# Nanobody variants against an Actinomycetes HIT-like protein

The target was a HIT-like (histidine triad) protein from Actinomycetes. The site covered a stretch of beta strand, its neighbouring loops and parts of flanking helices, mixing hydrophobic side chains with many acidic ones.

Target sequence: MSDAGAAETLFERIIAGEIPAEVVYQDDATFAFRDINPQARVHVLVVPRKRYRNVGELAEADPELLSRVLVTARKVAEIEEISESGYRVVFNTDADAGQTVFHVHAHVLGGEQLGLFGKPQAGAR

Starting nanobody, 124 residues: EVQLVESGGGVVQPGRSLRLSCAASGFTFSIFRMHWVRQAPGKGLEWIGNINIRGKANYNPSLKSLVTISRDDSTNTLYLQMNSLRAEDTAIYYCARTVIVRKNKIKTTDSSSWGKGTLVTVSS

This is the structural model for those sequences.
Amino acid sequence: MSDAGAAETLFERIIAGEIPAEVVYQDDATFAFRDINPQARVHVLVVPRKRYRNVGELAEADPELLSRVLVTARKVAEIEEISESGYRVVFNTDADAGQTVFHVHAHVLGGEQLGLFGKPQAGAR
Amino acid sequence: EVQLVESGGGVVQPGRSLRLSCAASGFTFSIFRMHWVRQAPGKGLEWIGNINIRGKANYNPSLKSLVTISRDDSTNTLYLQMNSLRAEDTAIYYCARTVIVRKNKIKTTDSSSWGKGTLVTVSS
Repeated sequence: MSDAGAAETLFERIIAGEIPAEVVYQDDATFAFRDINPQARVHVLVVPRKRYRNVGELAEADPELLSRVLVTARKVAEIEEISESGYRVVFNTDADAGQTVFHVHAHVLGGEQLGLFGKPQAGAR
Repeated sequence: EVQLVESGGGVVQPGRSLRLSCAASGFTFSIFRMHWVRQAPGKGLEWIGNINIRGKANYNPSLKSLVTISRDDSTNTLYLQMNSLRAEDTAIYYCARTVIVRKNKIKTTDSSSWGKGTLVTVSS
């Protein structure tokens, strides 16, 4: 239930602890947990606690919080031990990018050689 | 600075109950899921349970009948009630904001905040 039928996004429910998730990091402003359907050996989602639809809206409304999301992505890379080998931080916006939860989140991907951009992927994210 | 300070440990006889407290400061306690973890001598870390921001607790199934986790957001305090204590419950008990599991083991990191722990010794 990710839209009109509920007051909260899926990610708000995960942050509240109503839906189980493997938490990697959190602070007063951000929350990071493992994707249940990982697309790389490391696949962690970084979410601001305050709801914004996408990264563009977050960037305009609260650039400091966007910065904190990116700092948290770096901390996730340290925790997952992919800082040296490398990682990718991705924001998807709307349907063609595969966004299905309209609560902005960064994907932190790594732990293996990642594919080139623009290749077809199984399943939406 | 984030601080978590456990208290209430000590020596207790088998069959007795004990209540541990964890005083939190340096962060907005009410918006964090909180955890209790323990480490028995010579053993790895064992997750006891957590409590979400709406006050619902979840427990390690092997300990569910023995423990109760509660929180008081007005005093920034996390509690662990333990009943019918046994010698195998001897451990250092920690409270934590984040519990990280890697390769089926609980890990702490620089980004995690854990207390120093409080020792509970259950002996006759």

All structures came from modelling, and effects on binding were predicted from them rather than measured. Numbering is sequential along each chain and follows no antibody scheme. Substitutions were always in the binder, and each trial began from the best design so far, called the parent sequence.

## Trial 1

Arginine 33 to tryptophan in CDR1 was paired with threonine 98 to asparagine in CDR3. The arginine had hydrogen-bonded to the backbone of target Ile14, while the threonine only grazed target Val23, Tyr25 and Gln26. Predicted binding was greatly improved, and both substitutions were carried forward.

Trp33 lay against target Val23 and Phe31, hydrogen-bonded to the Ile15 backbone and made a backbone hydrogen bond with Gln26. Binder Asn98 met target Tyr25 and bonded to the Gln26 backbone. Together they probably anchored the binder by covering hydrophobic surface and satisfying exposed backbone groups.

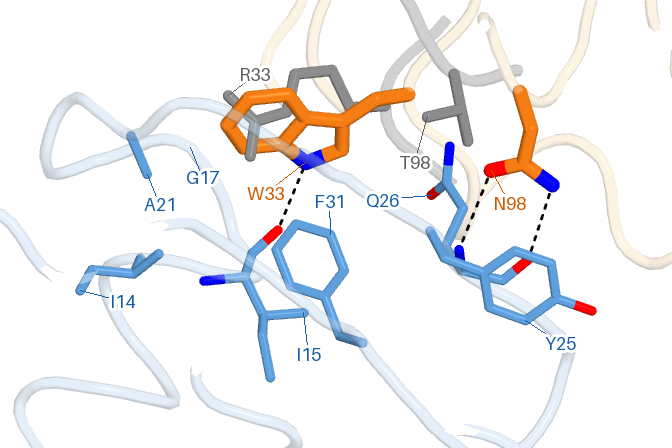
Arginine 33 to tryptophan and threonine 98 to asparagine, with old side chains gray, new ones orange, and target residues including Ile15, Gln26 and Phe31 blue. Each close-up shows one of several predicted models, with close polar atoms joined by dashes; the text counts only contacts that most of the models share.

## Trial 2

Phenylalanine 32 to asparagine came with asparagine 98 to threonine. The CDR1 ring had rested on target Gln26, Asp27 and Asp28, and binder Asn98 on target Tyr25 and Gln26. The predicted effect was strongly negative. The binder could not be placed reliably, so lost aromatic packing is only a possible explanation.

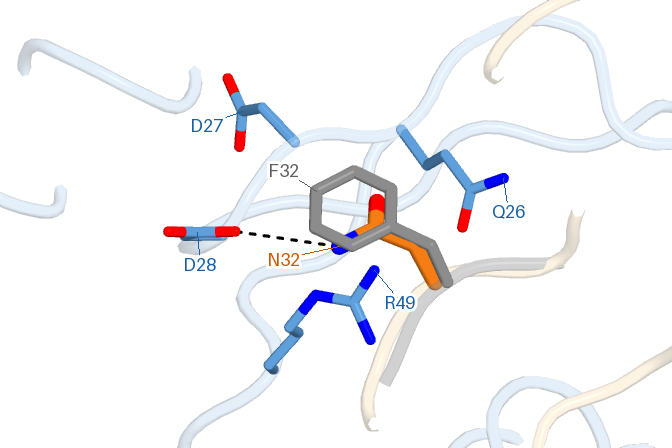
Phenylalanine 32 to asparagine, beside target Gln26, Asp27 and Asp28.

## Trial 3

Isoleucine 100 to valine and valine 101 to isoleucine swapped CDR3 neighbours that both touched target Ile79, the second only faintly. Predicted binding was essentially unchanged, and the parent sequence stayed. Val100 still met target Ile79, while binder Ile101 brushed target Arg34, suggesting that moving one methyl group mattered little here.

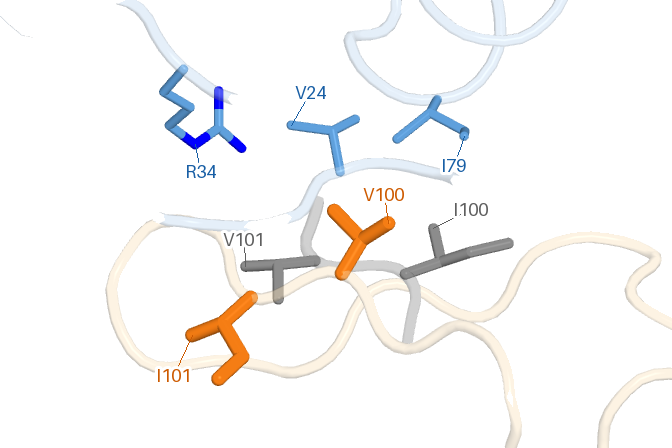
Isoleucine 100 to valine and valine 101 to isoleucine, with target Val24, Arg34 and Ile79.

## Trial 4

Asparagine 98 to arginine replaced the residue bonded to the target Gln26 backbone, and valine 101 to threonine altered a marginal contact with target Ile79. Predicted binding was sharply reduced. No dependable structure emerged, though a long, charged arginine may have fitted poorly against the strand.

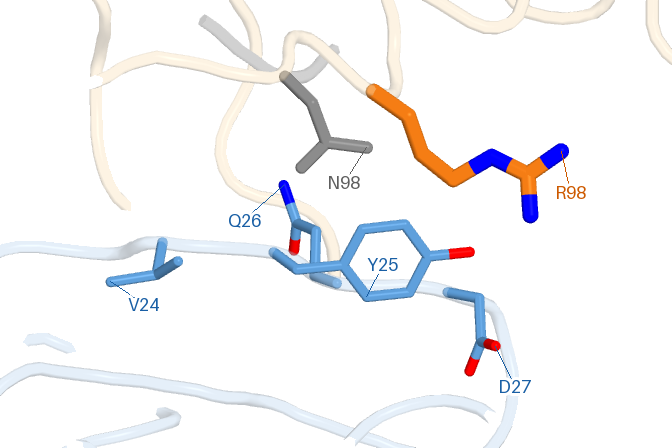
Asparagine 98 to arginine, near target Tyr25 and Gln26.

## Trial 5

The CDR3 substitutions were arginine 102 to tyrosine and asparagine 104 to glycine. The arginine had formed a salt bridge with target Glu81, and the asparagine had no regular partner. The predicted effect was negative. Tyr102 touched and hydrogen-bonded to target Glu81, while the glycine remained unengaged. Lost charge pairing or a more flexible loop could have been responsible.

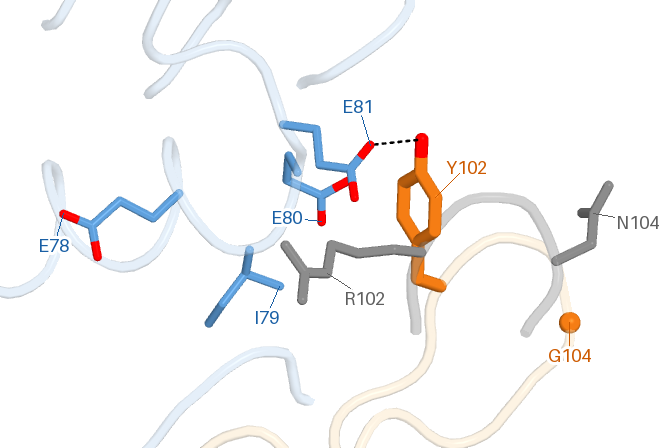
Arginine 102 to tyrosine and asparagine 104 to glycine, with target Glu78 through Glu81.

## Trial 6

In CDR2, asparagine 50 to serine accompanied isoleucine 53 to aspartate. The asparagine had skimmed target Val23, and the isoleucine had leaned on target Ala16. A large reduction in predicted binding followed. The binder's placement was uncertain, but trading a hydrophobic contact for a negative charge plausibly suited this acidic site badly.

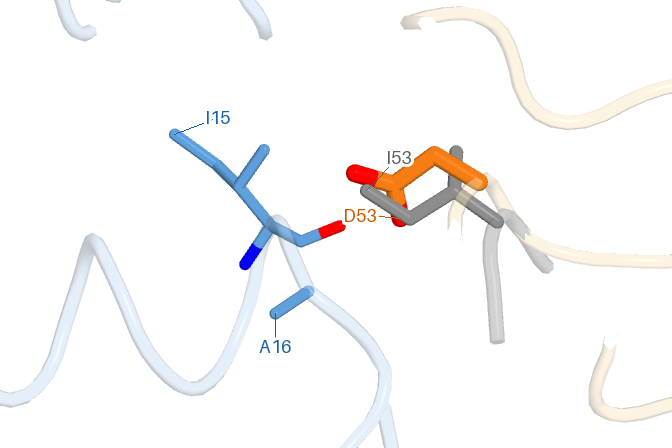
Isoleucine 53 to aspartate, beside target Ile15 and Ala16.

## Trial 7

This trial combined asparagine 52 to valine in CDR2 with serine 111 to tyrosine in CDR3. The asparagine had touched target Gly17 and bonded to its backbone, while the serine lacked a stable contact in the parent sequence. Predicted binding was improved, and both substitutions were kept.

The binder shifted, settling Val52 against target Ala16 and Gly17 and binder Ile53 against target Ile15. Binder Arg102 left target Glu81 and approached the like-charged Arg34, and the new tyrosine found no consistent partner. Better hydrophobic packing by CDR2 may have outweighed the lost polar contacts, though neither substitution was tested alone.

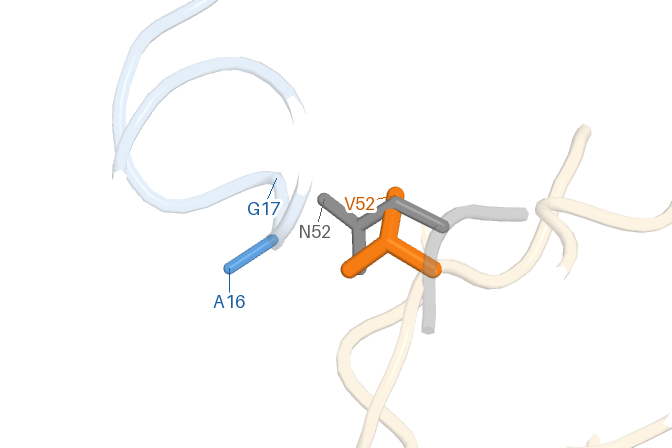
Asparagine 52 to valine, beside target Ala16 and Gly17.

## Trial 8

Phenylalanine 32 to tyrosine altered the ring lying on target Gln26, Asp27 and Asp28, while aspartate 110 to proline changed a CDR3 residue without lasting contacts. The predicted effect was strongly positive, and this variant became the parent sequence.

Tyr32 kept the packing and added hydrogen bonds to the backbone and side chain of target Asp28. The proline only grazed target Glu78. Binder Thr28, Asn98 and Thr109 gained contacts with target Asp28, Gln26 and Ile79, respectively. The new hydroxyl, a stiffer CDR3 and the removal of a negative charge may each have contributed.

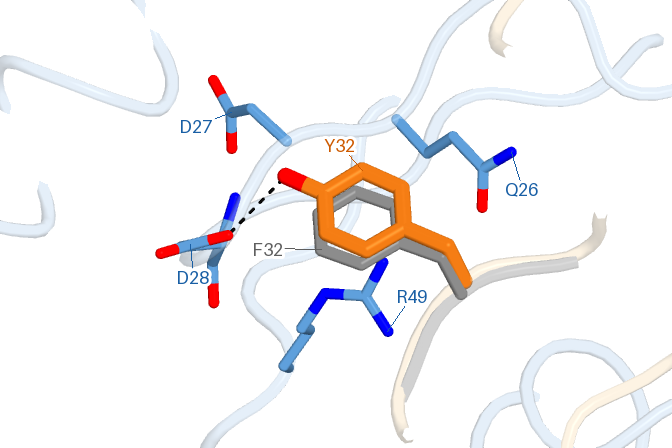
Phenylalanine 32 to tyrosine, with target Gln26, Asp27 and Asp28.

## Trial 9

Tyrosine 32 to asparagine and asparagine 98 to leucine replaced residues hydrogen-bonded to target Asp28 and Gln26, respectively. Predicted binding was greatly reduced. Asn32 scarcely reached target Gln26, and the leucine preserved packing but could not supply the hydrogen bond. Binder Trp33 also lost its backbone bond to target Gln26, suggesting that the central network had loosened.

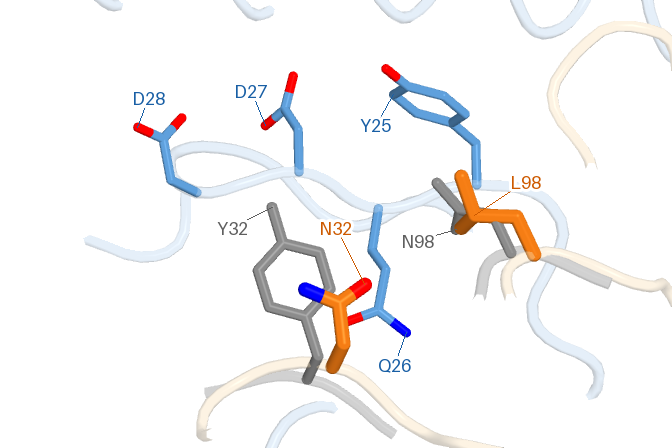
Tyrosine 32 to asparagine and asparagine 98 to leucine, along target Tyr25 through Asp28.

## Trial 10

Valine 52 to alanine was tried with arginine 102 to tyrosine. The valine had covered target Ala16 and Gly17, and the arginine by now formed a salt bridge with target Glu22, close to Arg34. The predicted effect was about neutral, so the parent sequence was retained. Both new residues made only glancing contacts, and CDR1 lost some contact with target Asp28. The contacts did not explain why these losses cost so little.

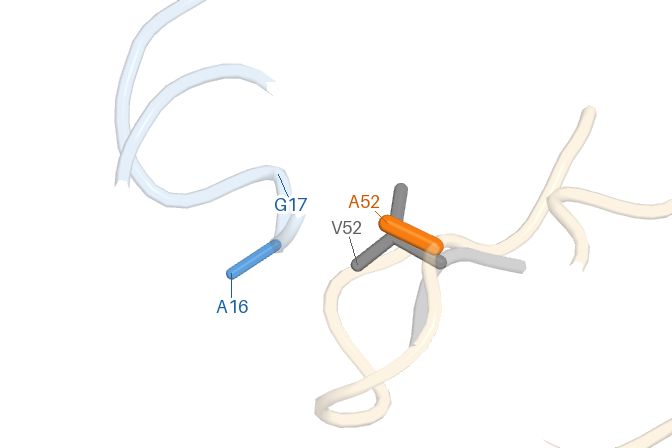
Valine 52 to alanine, beside target Ala16 and Gly17.

## Trial 11

Isoleucine 100 to glutamate was paired with tyrosine 111 to asparagine. In the parent sequence, the isoleucine met target Val24, and the tyrosine now nestled among target Tyr25, Lys75, Glu78 and Ile79, hydrogen-bonding to Glu78. The predicted effect was strongly negative.

Glu100 formed a salt bridge with target Arg34 but sat near the like-charged Glu80. Binder Asn111 retained only target Tyr25. The new charge pair apparently could not offset the repulsion and lost packing.

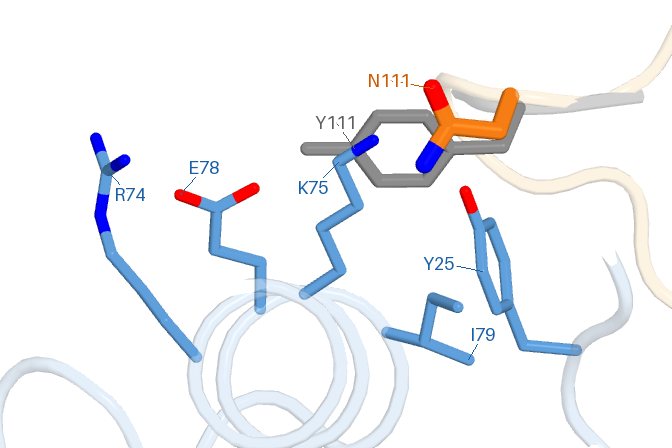
Tyrosine 111 to asparagine, with target Tyr25, Lys75, Glu78 and Ile79.

## Trial 12

Tryptophan 33 to isoleucine came with arginine 102 to histidine. The tryptophan had engaged target Ile15, Gly17, Val23, Gln26 and Phe31, and the arginine target Glu22. Predicted binding was roughly unchanged, and neither substitution was adopted.

Ile33 preserved the backbone bond with target Gln26 and the contact with Phe31, while the histidine hydrogen-bonded to target Glu22. A smaller hydrophobic residue seemed sufficient here, perhaps helped by new packing from binder Arg54 and Ile100.

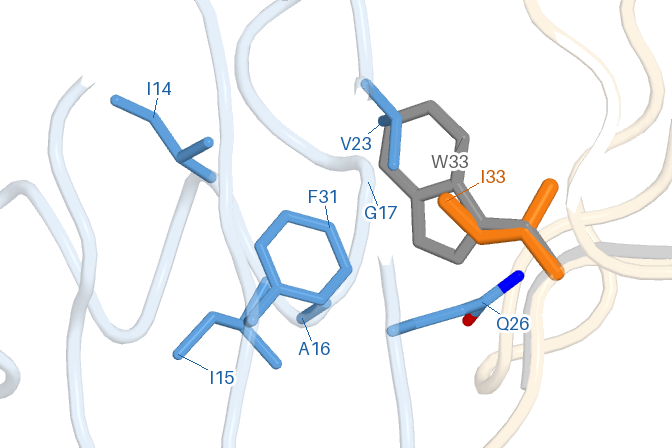
Tryptophan 33 to isoleucine, with target Ile15, Val23, Gln26 and Phe31.

## Trial 13

Tryptophan 33 to isoleucine was next combined with asparagine 98 to glutamine. Both original residues had hydrogen-bonded with target Gln26, and the asparagine also touched target Tyr25. Predicted binding was severely reduced, and modelling gave no trustworthy arrangement. Comparison with trial 12 pointed to glutamine's extra length, although the two variants also differed at binder position 102.

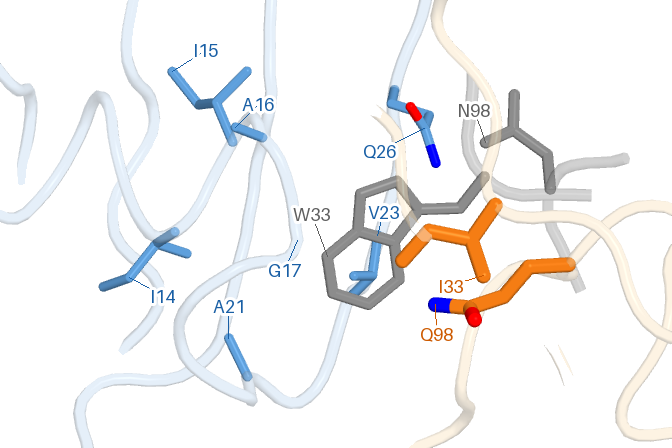
Tryptophan 33 to isoleucine and asparagine 98 to glutamine, near target Ile15, Val23 and Gln26.

## Trial 14

Tyrosine 32 to histidine and tyrosine 111 to asparagine replaced the rings bonded to target Asp28 and Glu78, respectively. The pair had a negative predicted effect. His32 kept the packing but bonded to the target Asp27 backbone instead, and the asparagine again reached only target Tyr25. Since trial 11 shared that asparagine and fared worse, its glutamate was probably more costly than this histidine.

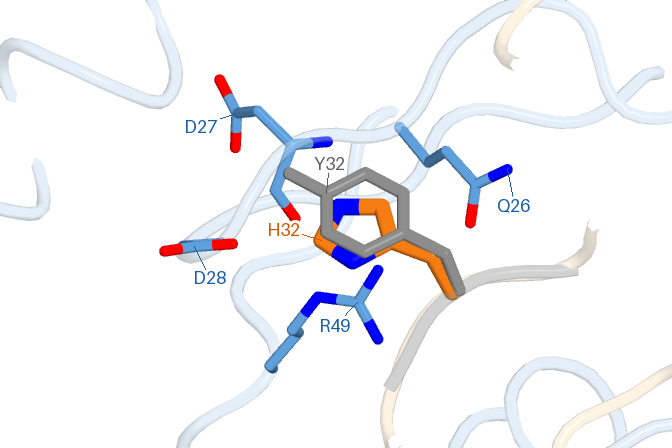
Tyrosine 32 to histidine, beside target Gln26, Asp27 and Asp28.

## Trial 15

Isoleucine 31 to leucine changed a CDR1 residue touching target Asp28 and Arg49, and valine 52 to isoleucine changed the one covering target Ala16 and Gly17. Predicted binding was reduced. Leu31 kept a backbone bond with target Arg49 but no longer packed against it, while binder Ile52 held the valine's contacts. Side-chain shape seemed to matter at one or both positions.

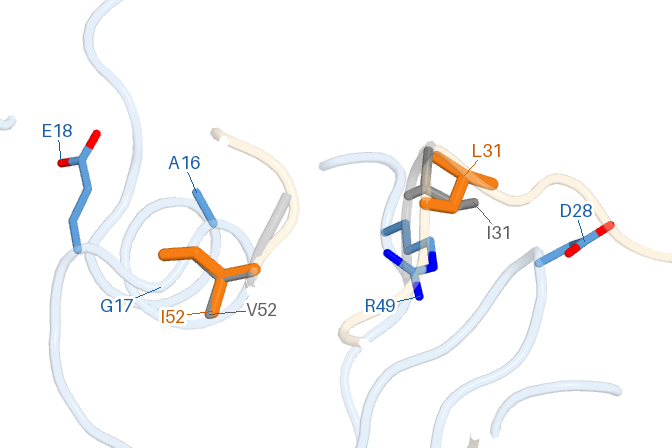
Isoleucine 31 to leucine and valine 52 to isoleucine, with target Ala16, Gly17, Asp28 and Arg49.

## Trial 16

Asparagine 98 to threonine accompanied isoleucine 100 to tyrosine. The asparagine had engaged target Tyr25 and Gln26, and the isoleucine target Val24. The predicted effect was negative. Yet the threonine made the same kinds of contact, and the tyrosine reached target Val24, Arg34, Ile79 and Glu80, hydrogen-bonding to both charged residues. These richer contacts did not account for the result.

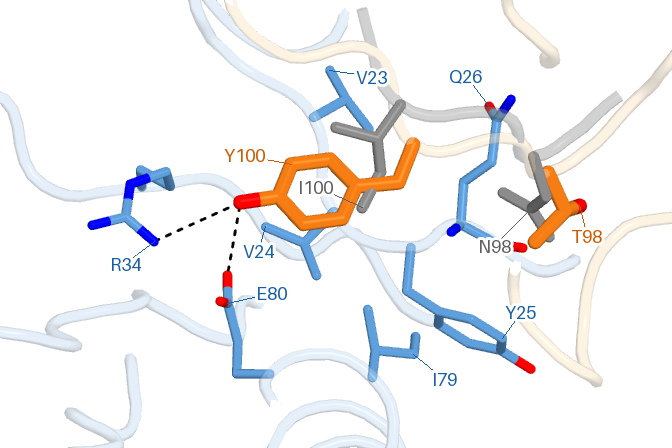
Asparagine 98 to threonine and isoleucine 100 to tyrosine, with target Val24, Gln26, Arg34 and Glu80.

## The design and its interface

The best design was the trial 8 variant, with predicted binding greatly improved over the start and a confidently modelled interface. It carried Tyr32, Trp33, Val52, Asn98, Pro110 and Tyr111 from trials 1, 7 and 8.

Final sequence: EVQLVESGGGVVQPGRSLRLSCAASGFTFSIYWMHWVRQAPGKGLEWIGNIVIRGKANYNPSLKSLVTISRDDSTNTLYLQMNSLRAEDTAIYYCARNVIVRKNKIKTTPYSSWGKGTLVTVSS

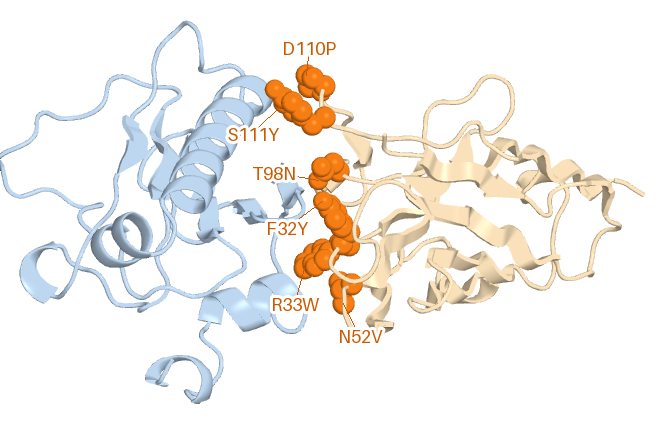
The final complex, with the target pale blue, the binder pale orange and side chains differing from the start as orange spheres.

The predictions favored a binder that gripped target Tyr25 through Asp28 with both packing and hydrogen bonds. That meant tyrosine at binder position 32, asparagine at 98 and a hydrophobic residue at 33, either tryptophan or, in one pairing, isoleucine. Around this core they favored isoleucine at 31, 53 and 100, a small hydrophobic residue at 52, and proline at 110 beside a tyrosine at 111 covering the target helix. Binder Arg54 paired with target Glu8 and Glu18 but was never varied, while binder position 102 tolerated alternatives in the final background.

Because substitutions came in pairs, these individual preferences remain inferences. The predictions disfavored variants with asparagine at binder position 32 or 111, larger side chains at 98, or acidic residues at 53 or 100.